The target was a helix-turn-helix protein from Thermodesulfobacteriota.

Target sequence: MDDLSFENFKDEALKNTAVKKEYDALGPVFELRRKLIKLRTAKGVTQEQLARIMGTNKSNISRLESGENISYPTFKTISKYAAALGYKVDIEFRPV

Starting minibinder sequence: SKLKKAIKKVNKLLKKAGKKNSPRKYAIGIQKMPHFGGVAKILKEVKINLSEKEALKMLKKTVKDIGKVLPISKKDIEEVFQ

Modelled complex:
Amino acid sequence: MDDLSFENFKDEALKNTAVKKEYDALGPVFELRRKLIKLRTAKGVTQEQLARIMGTNKSNISRLESGENISYPTFKTISKYAAALGYKVDIEFRPV
Amino acid sequence: SKLKKAIKKVNKLLKKAGKKNSPRKYAIGIQKMPHFGGVAKILKEVKINLSEKEALKMLKKTVKDIGKVLPISKKDIEEVFQ
């Protein structure tokens, strides 16, 4: 009622089952995107520079990193992104 | 206090904006606010050392950032913090 906690905004929004379902489904792809951005920025590489290394355009990098109108990136795209920055991709499966 | 009143108004604006969006758009907005939990954490942790004025300034900045994803008008934001 007199909830002065700013954290409750997220919790209140997630009480809506449809919102929570979409939020949970989006979690892994946003986590991946945040990690990709961190790799690029840690190397001091701009989106435009990375696009040149990958043989694509800046708008494709921007779309990959933005998180709007999200589909999951392909493994090929993730691997090319990481390789352009000097990284390899390892995949791990965890039991449910 | 002014901070408590502003927080209540912000929560109301955010709930209203969320109801007007599709569940997917709303979920994207929540995921895109990396400082959403972080700003709330900052307000709790620096509550010891932040003035009410500084806390209001940070809250206003946070709401402006959320407004880039959710339909919160600049006018509505200014009315909360005037």

Every structure and outcome described here was computed, and none was measured.

## Design 1

Gln31→Glu, Ile66→Met and Lys74→Glu gave a poorer predicted binder than the starting sequence, which remained the reference. In binder helix 2, Gln31 had hydrogen-bonded to the backbone of target Tyr23 and lain against Leu26 and Phe30. Glutamate cannot donate that bond, a possible cause, although the variant could not be placed reliably.

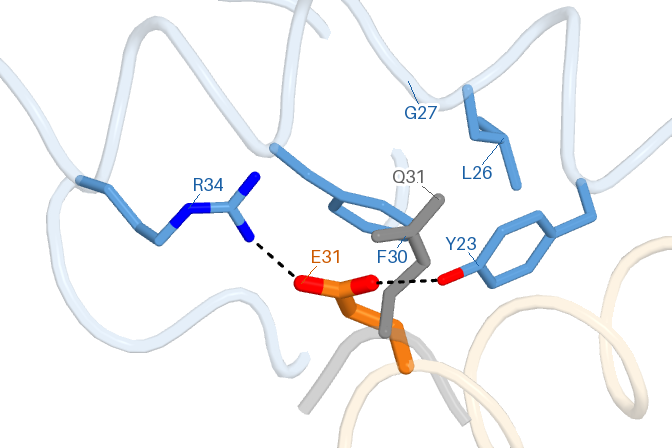
Gln31→Glu, with the old side chain in gray, the new in orange, and target residues including Tyr23, Leu26 and Phe30 in blue. The close-ups each come from a single predicted structure, whose polar contacts are dashed; the text counts only contacts that most of the models share.

## Design 2

With Lys4→Leu and Ile7→Lys, predicted binding was about unchanged, and the reference stayed. Both original helix 1 residues had touched target Leu4. The new pose was too uncertain to show what replaced those contacts.

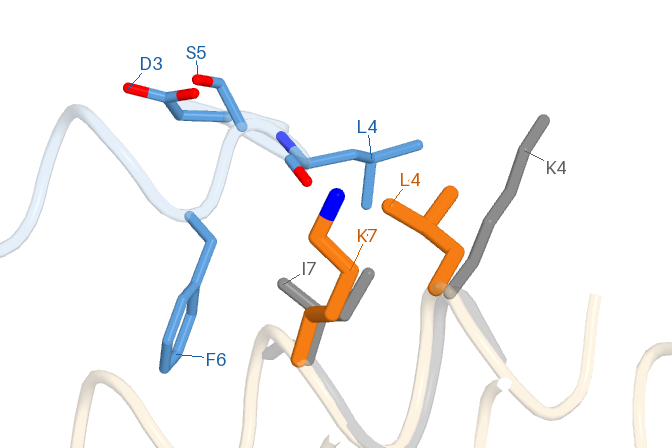
Lys4→Leu and Ile7→Lys, superimposed on the earlier pose, near target Leu4 and Phe6.

## Design 3

Asn11→Trp with Lys47→Asn made a far better predicted binder, which became the reference. Asn11 had only grazed the target, whereas tryptophan covered target Leu4, Phe6 and Phe9 and hydrogen-bonded to the Leu4 backbone. Binder loop position 47 made no lasting contact either way. Fuller coverage of the hydrophobic patch probably helped in this setting, though neither substitution was tested alone.

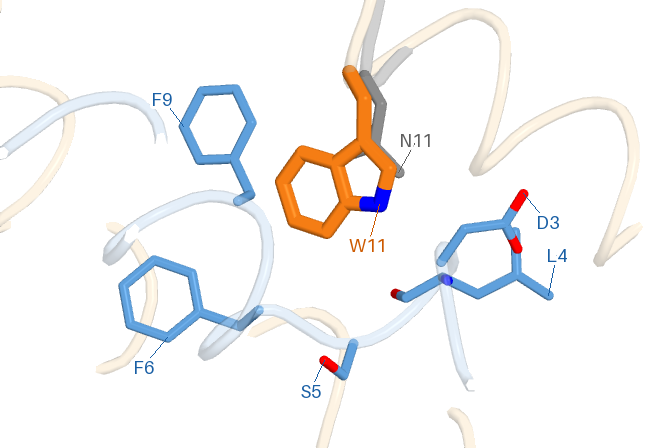
Asn11→Trp beside target Leu4, Phe6 and Phe9, with the old binder superimposed on the new pose.

## Design 4

Combining Ile7→Trp, Lys8→Glu and Lys68→Gln produced a far poorer predicted binder. Binder position 7 still touched target Leu4, but position 8 no longer did, and Lys68's salt bridge to target Glu68 vanished. Binder Trp11 also lost its hydrogen bond and its contact with target Phe6, so the damage may have had several sources.

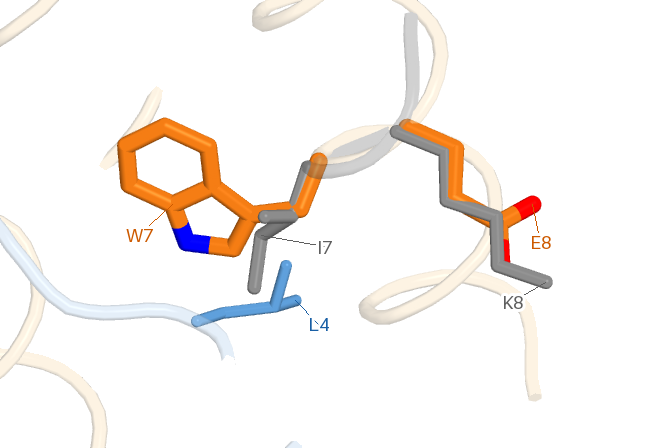
Ile7→Trp and Lys8→Glu near target Leu4, with the old binder overlaid on the new pose.

## Design 5

The design carrying Arg24→Ala, Gln31→Phe, Met33→Gln and His35→Asn was a far poorer predicted binder. It had no dependable pose. The replaced side chains had supplied a salt bridge to target Glu22, hydrogen bonds to Tyr23, Arg34 and Glu65, and packing against Phe6. Their separate contributions could not be resolved.

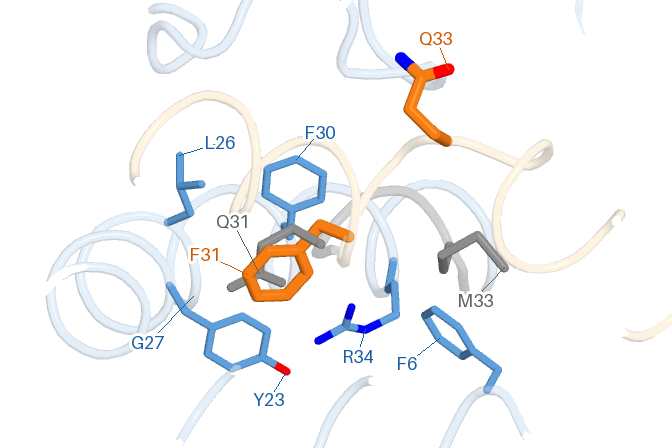
Gln31→Phe and Met33→Gln among target Phe6, Tyr23, Phe30 and Arg34.

## Design 6

Ile28→Leu, Pro34→Asp and Phe36→Gln yielded a better predicted binder, and all were carried forward. Leu28 kept the contact with target Leu26 and also reached Phe30 and Ile70. Binder Asp34 formed a salt bridge with target Lys10 and a hydrogen bond with Tyr23, despite the nearby negative charge of Glu7. Together, these gains apparently outweighed position 36's lost contact with target Ser66.

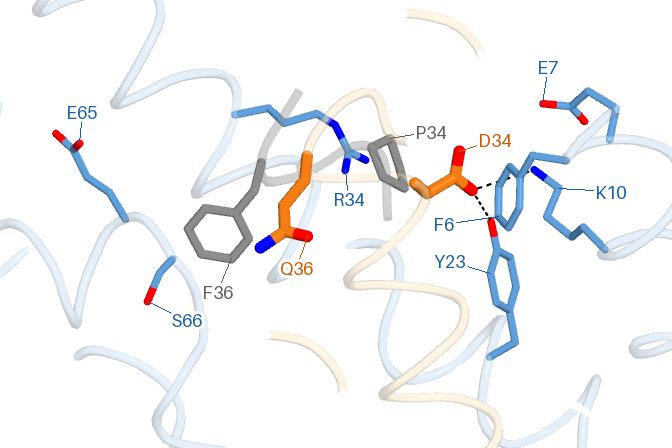
Pro34→Asp and Phe36→Gln with target Glu7, Lys10, Tyr23 and Ser66.

## Design 7

Introducing Trp11→Ser, Arg24→Glu, Tyr26→Lys and Met33→Glu left a far poorer predicted binder. No trustworthy pose emerged. Small or charged side chains plausibly suited target Phe6, Phe9 and Val19 badly, and binder Glu24 may have repelled target Glu22, the arginine's former partner.

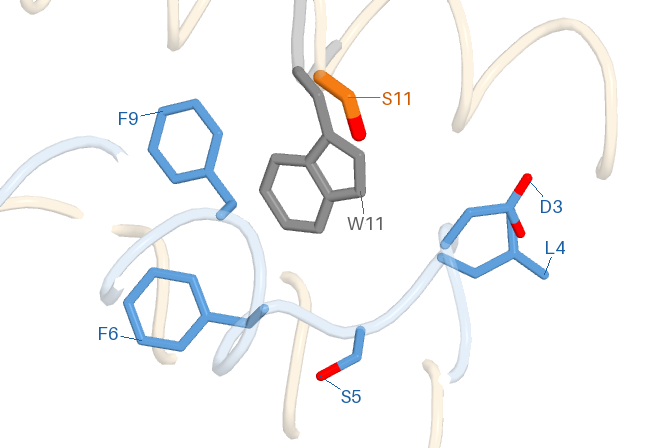
Trp11→Ser, overlaid on the earlier pose, beside target Leu4, Phe6 and Phe9.

## Design 8

Arg24→Lys alone made neither a better nor a poorer predicted binder, and was not kept. Lysine still rested against target Glu22 but lacked the salt bridge, suggesting that this ion pair contributed little.

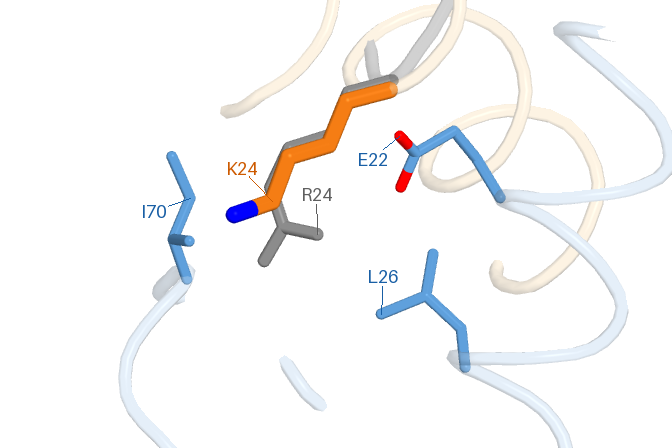
Arg24→Lys near target Glu22, Leu26 and Ile70.

## Design 9

Ala27→Val resulted in a poorer predicted binder. Alanine had nestled against target Glu22 and Tyr23, and valine additionally touched Val19 and Leu26. However, binder Ile30 lost its packing on target Tyr23, Gln31 its hydrogen bond there, and Leu28 its contact with target Leu26. The branched side chain probably wedged its neighbours away.

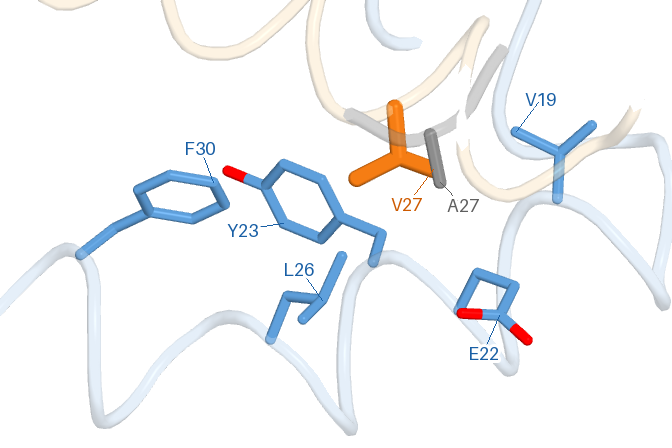
Ala27→Val amid target Val19, Glu22, Tyr23 and Leu26.

## Design 10

With Val46→Gln, the design was a better predicted binder and took over as the reference. Valine, at the end of helix 2, had made no consistent contact. Glutamine lay against target Thr41 and Ala42 and hydrogen-bonded to Thr41 and the Lys38 backbone. Its longer reach and amide group likely anchored this edge of the interface.

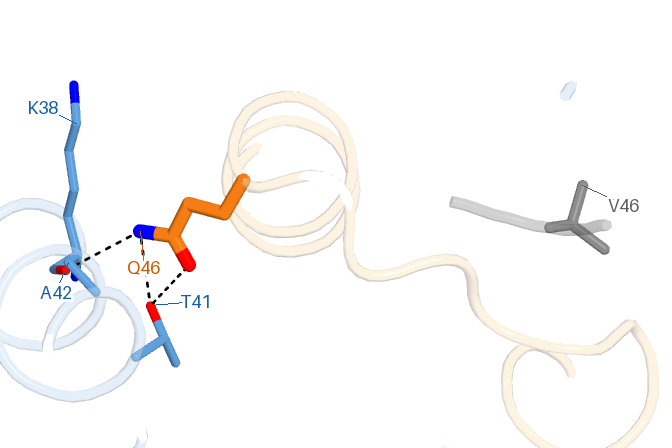
Val46→Gln beside target Lys38, Thr41 and Ala42, with the old binder superimposed on the new pose.

## Design 11

Gly37→Phe gave a better predicted binder and was retained. Glycine had offered the target no stable contact, while the new ring reached from helix 2 to target Met1 and Phe6, presumably burying more nonpolar surface.

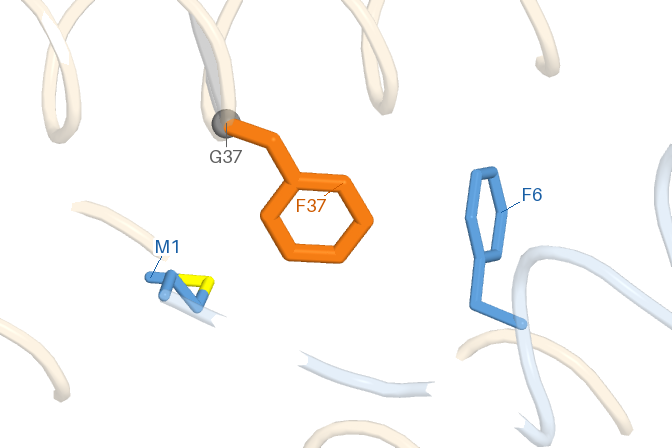
Gly37→Phe with target Met1 and Phe6.

## Design 12

After Trp11→His, predicted binding stayed about level, so the reference kept tryptophan. Histidine preserved the contacts with target Phe6 and Phe9 and added Ser5. A smaller, more polar ring seemed sufficient here.

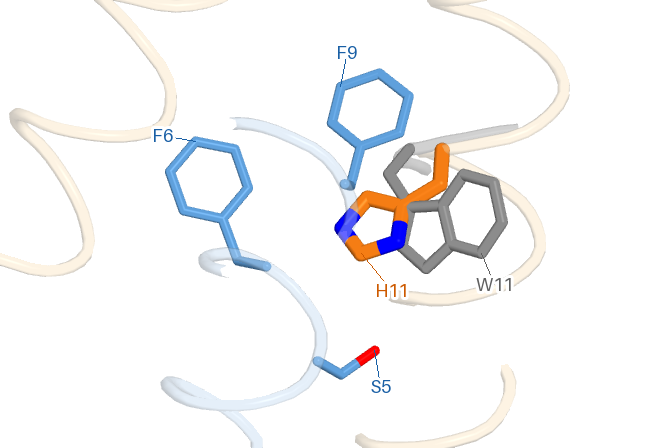
Trp11→His next to target Ser5, Phe6 and Phe9.

## Design 13

Pairing Arg24→Lys with Gly38→Trp made a poorer predicted binder. Position 24 still touched target Glu22. Tryptophan leaned on target Arg34, which glycine had scarcely reached, but binder Met33 lost its packing against target Phe6, as did Asp34 against target Lys10 and Tyr23. Because Arg24→Lys had been neutral earlier, the added bulk was the likelier cause.

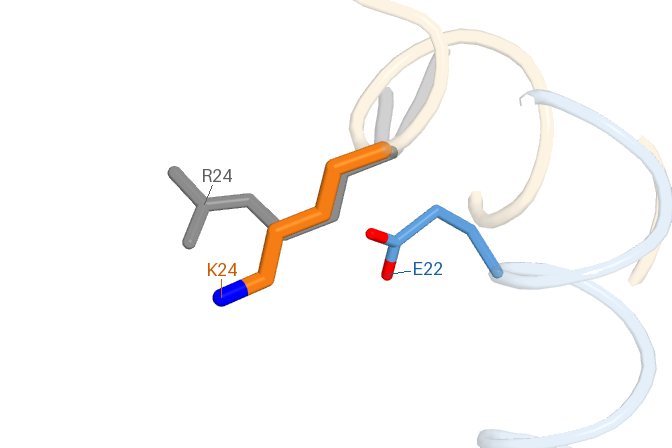
Arg24→Lys beside target Glu22.

## Design 14

Tyr26→Glu plus Met33→Val was a poorer predicted binder than the reference. Tyrosine had spanned target Phe9, Ala13 and Val19, whereas glutamate reached only Val19. Binder Val33 still met target Phe6, so trading an aromatic ring for a charge on a nonpolar surface probably mattered more.

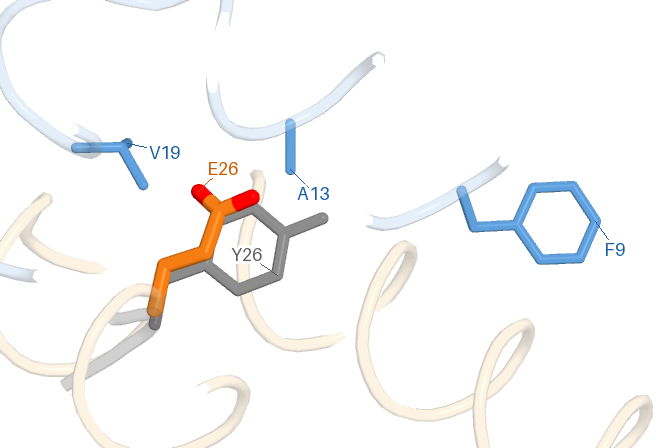
Tyr26→Glu facing target Phe9, Ala13 and Val19.

## Design 15

Trp11→Asn, Leu28→Phe, Gln36→Phe and Ala55→Glu together produced a better predicted binder, the new reference. Phe28 exchanged target Leu26 for Asn69 while keeping Phe30 and Ile70. The restored binder Asn11 now touched target Phe6 and Phe9 and hydrogen-bonded to the Ser5 backbone, so tryptophan appeared dispensable by this stage. Binder positions 36 and 55 made no persistent contacts. The ring at 28 may have helped, but its effect was not isolated.

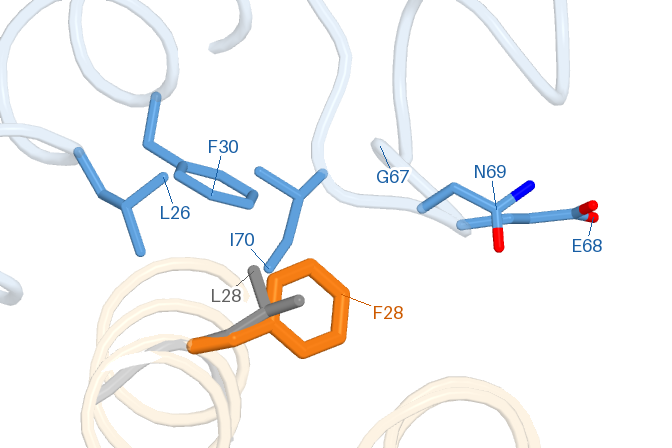
Leu28→Phe near target Leu26, Phe30, Asn69 and Ile70.

## Design 16

Asn11→Ile, His35→Ile and Gln46→Tyr led to a far poorer predicted binder. All three positions still touched the target, but their hydrogen bonds disappeared: Asn11's to target Ser5, His35's to target Arg34 and Glu65, and Gln46's to target Lys38 and Thr41. Packing alone seemingly could not replace these polar interactions.

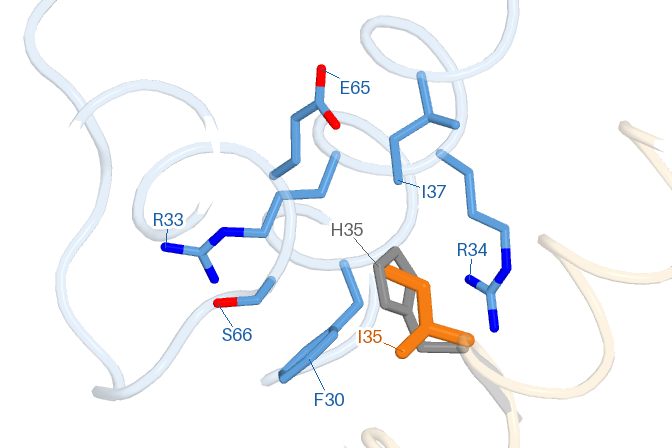
His35→Ile among target Phe30, Arg33, Arg34, Glu65 and Ser66.

## Design 17

Pro23→Ile, Arg24→Met, Met33→Gln and Ile42→Val gave a comparable predicted binder and were not adopted. Ile23 kept the contacts with target Ala18 and Val19, Met24 with target Glu22 and Ile70, and Gln33 with target Phe6. The salt bridge to Glu22 and position 42's packing on target Arg34 were lost, but these losses were apparently minor or offset by new contacts elsewhere.

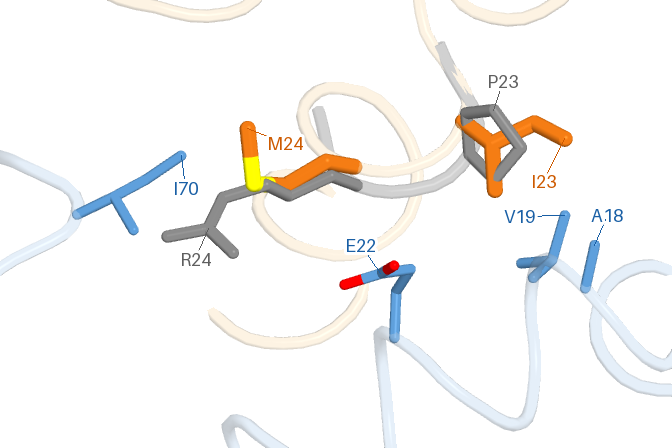
Pro23→Ile and Arg24→Met beside target Ala18, Val19, Glu22 and Ile70.

## What the predictions favored

Design 15 was the best overall, a far better predicted binder than the start, with a confidently modelled interface. Its net substitutions were Ile28→Phe, Pro34→Asp, Gly37→Phe, Val46→Gln, Lys47→Asn and Ala55→Glu.

Final sequence: SKLKKAIKKVNKLLKKAGKKNSPRKYAFGIQKMDHFFGVAKILKEQNINLSEKEELKMLKKTVKDIGKVLPISKKDIEEVFQ

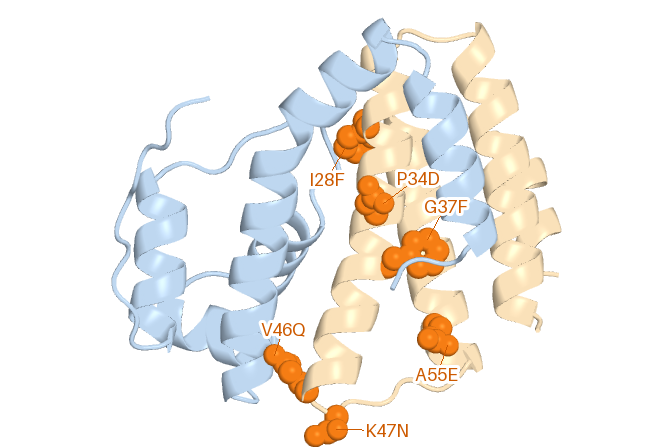
The final complex, with the target in pale blue, the binder in pale orange and side chains that differ from the start as orange spheres.

Binder helix 2 carried most of the interface. The predictions favored aromatic side chains on the target's nonpolar patches: binder Tyr26 against Phe9, Ala13 and Val19, binder Phe28 against Phe30 and Ile70, and binder Phe37 against Phe6. They also favored well-placed polar groups: Gln31 for the backbone of target Tyr23, Asp34 for target Lys10 and Tyr23, His35 for target Arg34 and Glu65, and Gln46 for target Lys38 and Thr41. Of these, only Phe37 and Gln46 were supported by single substitutions. Binder position 11 could meet target Phe6 and Phe9 with tryptophan, histidine or asparagine, depending on its surroundings, and position 24 did not seem to need its salt bridge.

The predictions argued against extra bulk at binder positions 27 and 38, charged replacements for Tyr26 or Gln31, and combinations that stripped away hydrogen bonds.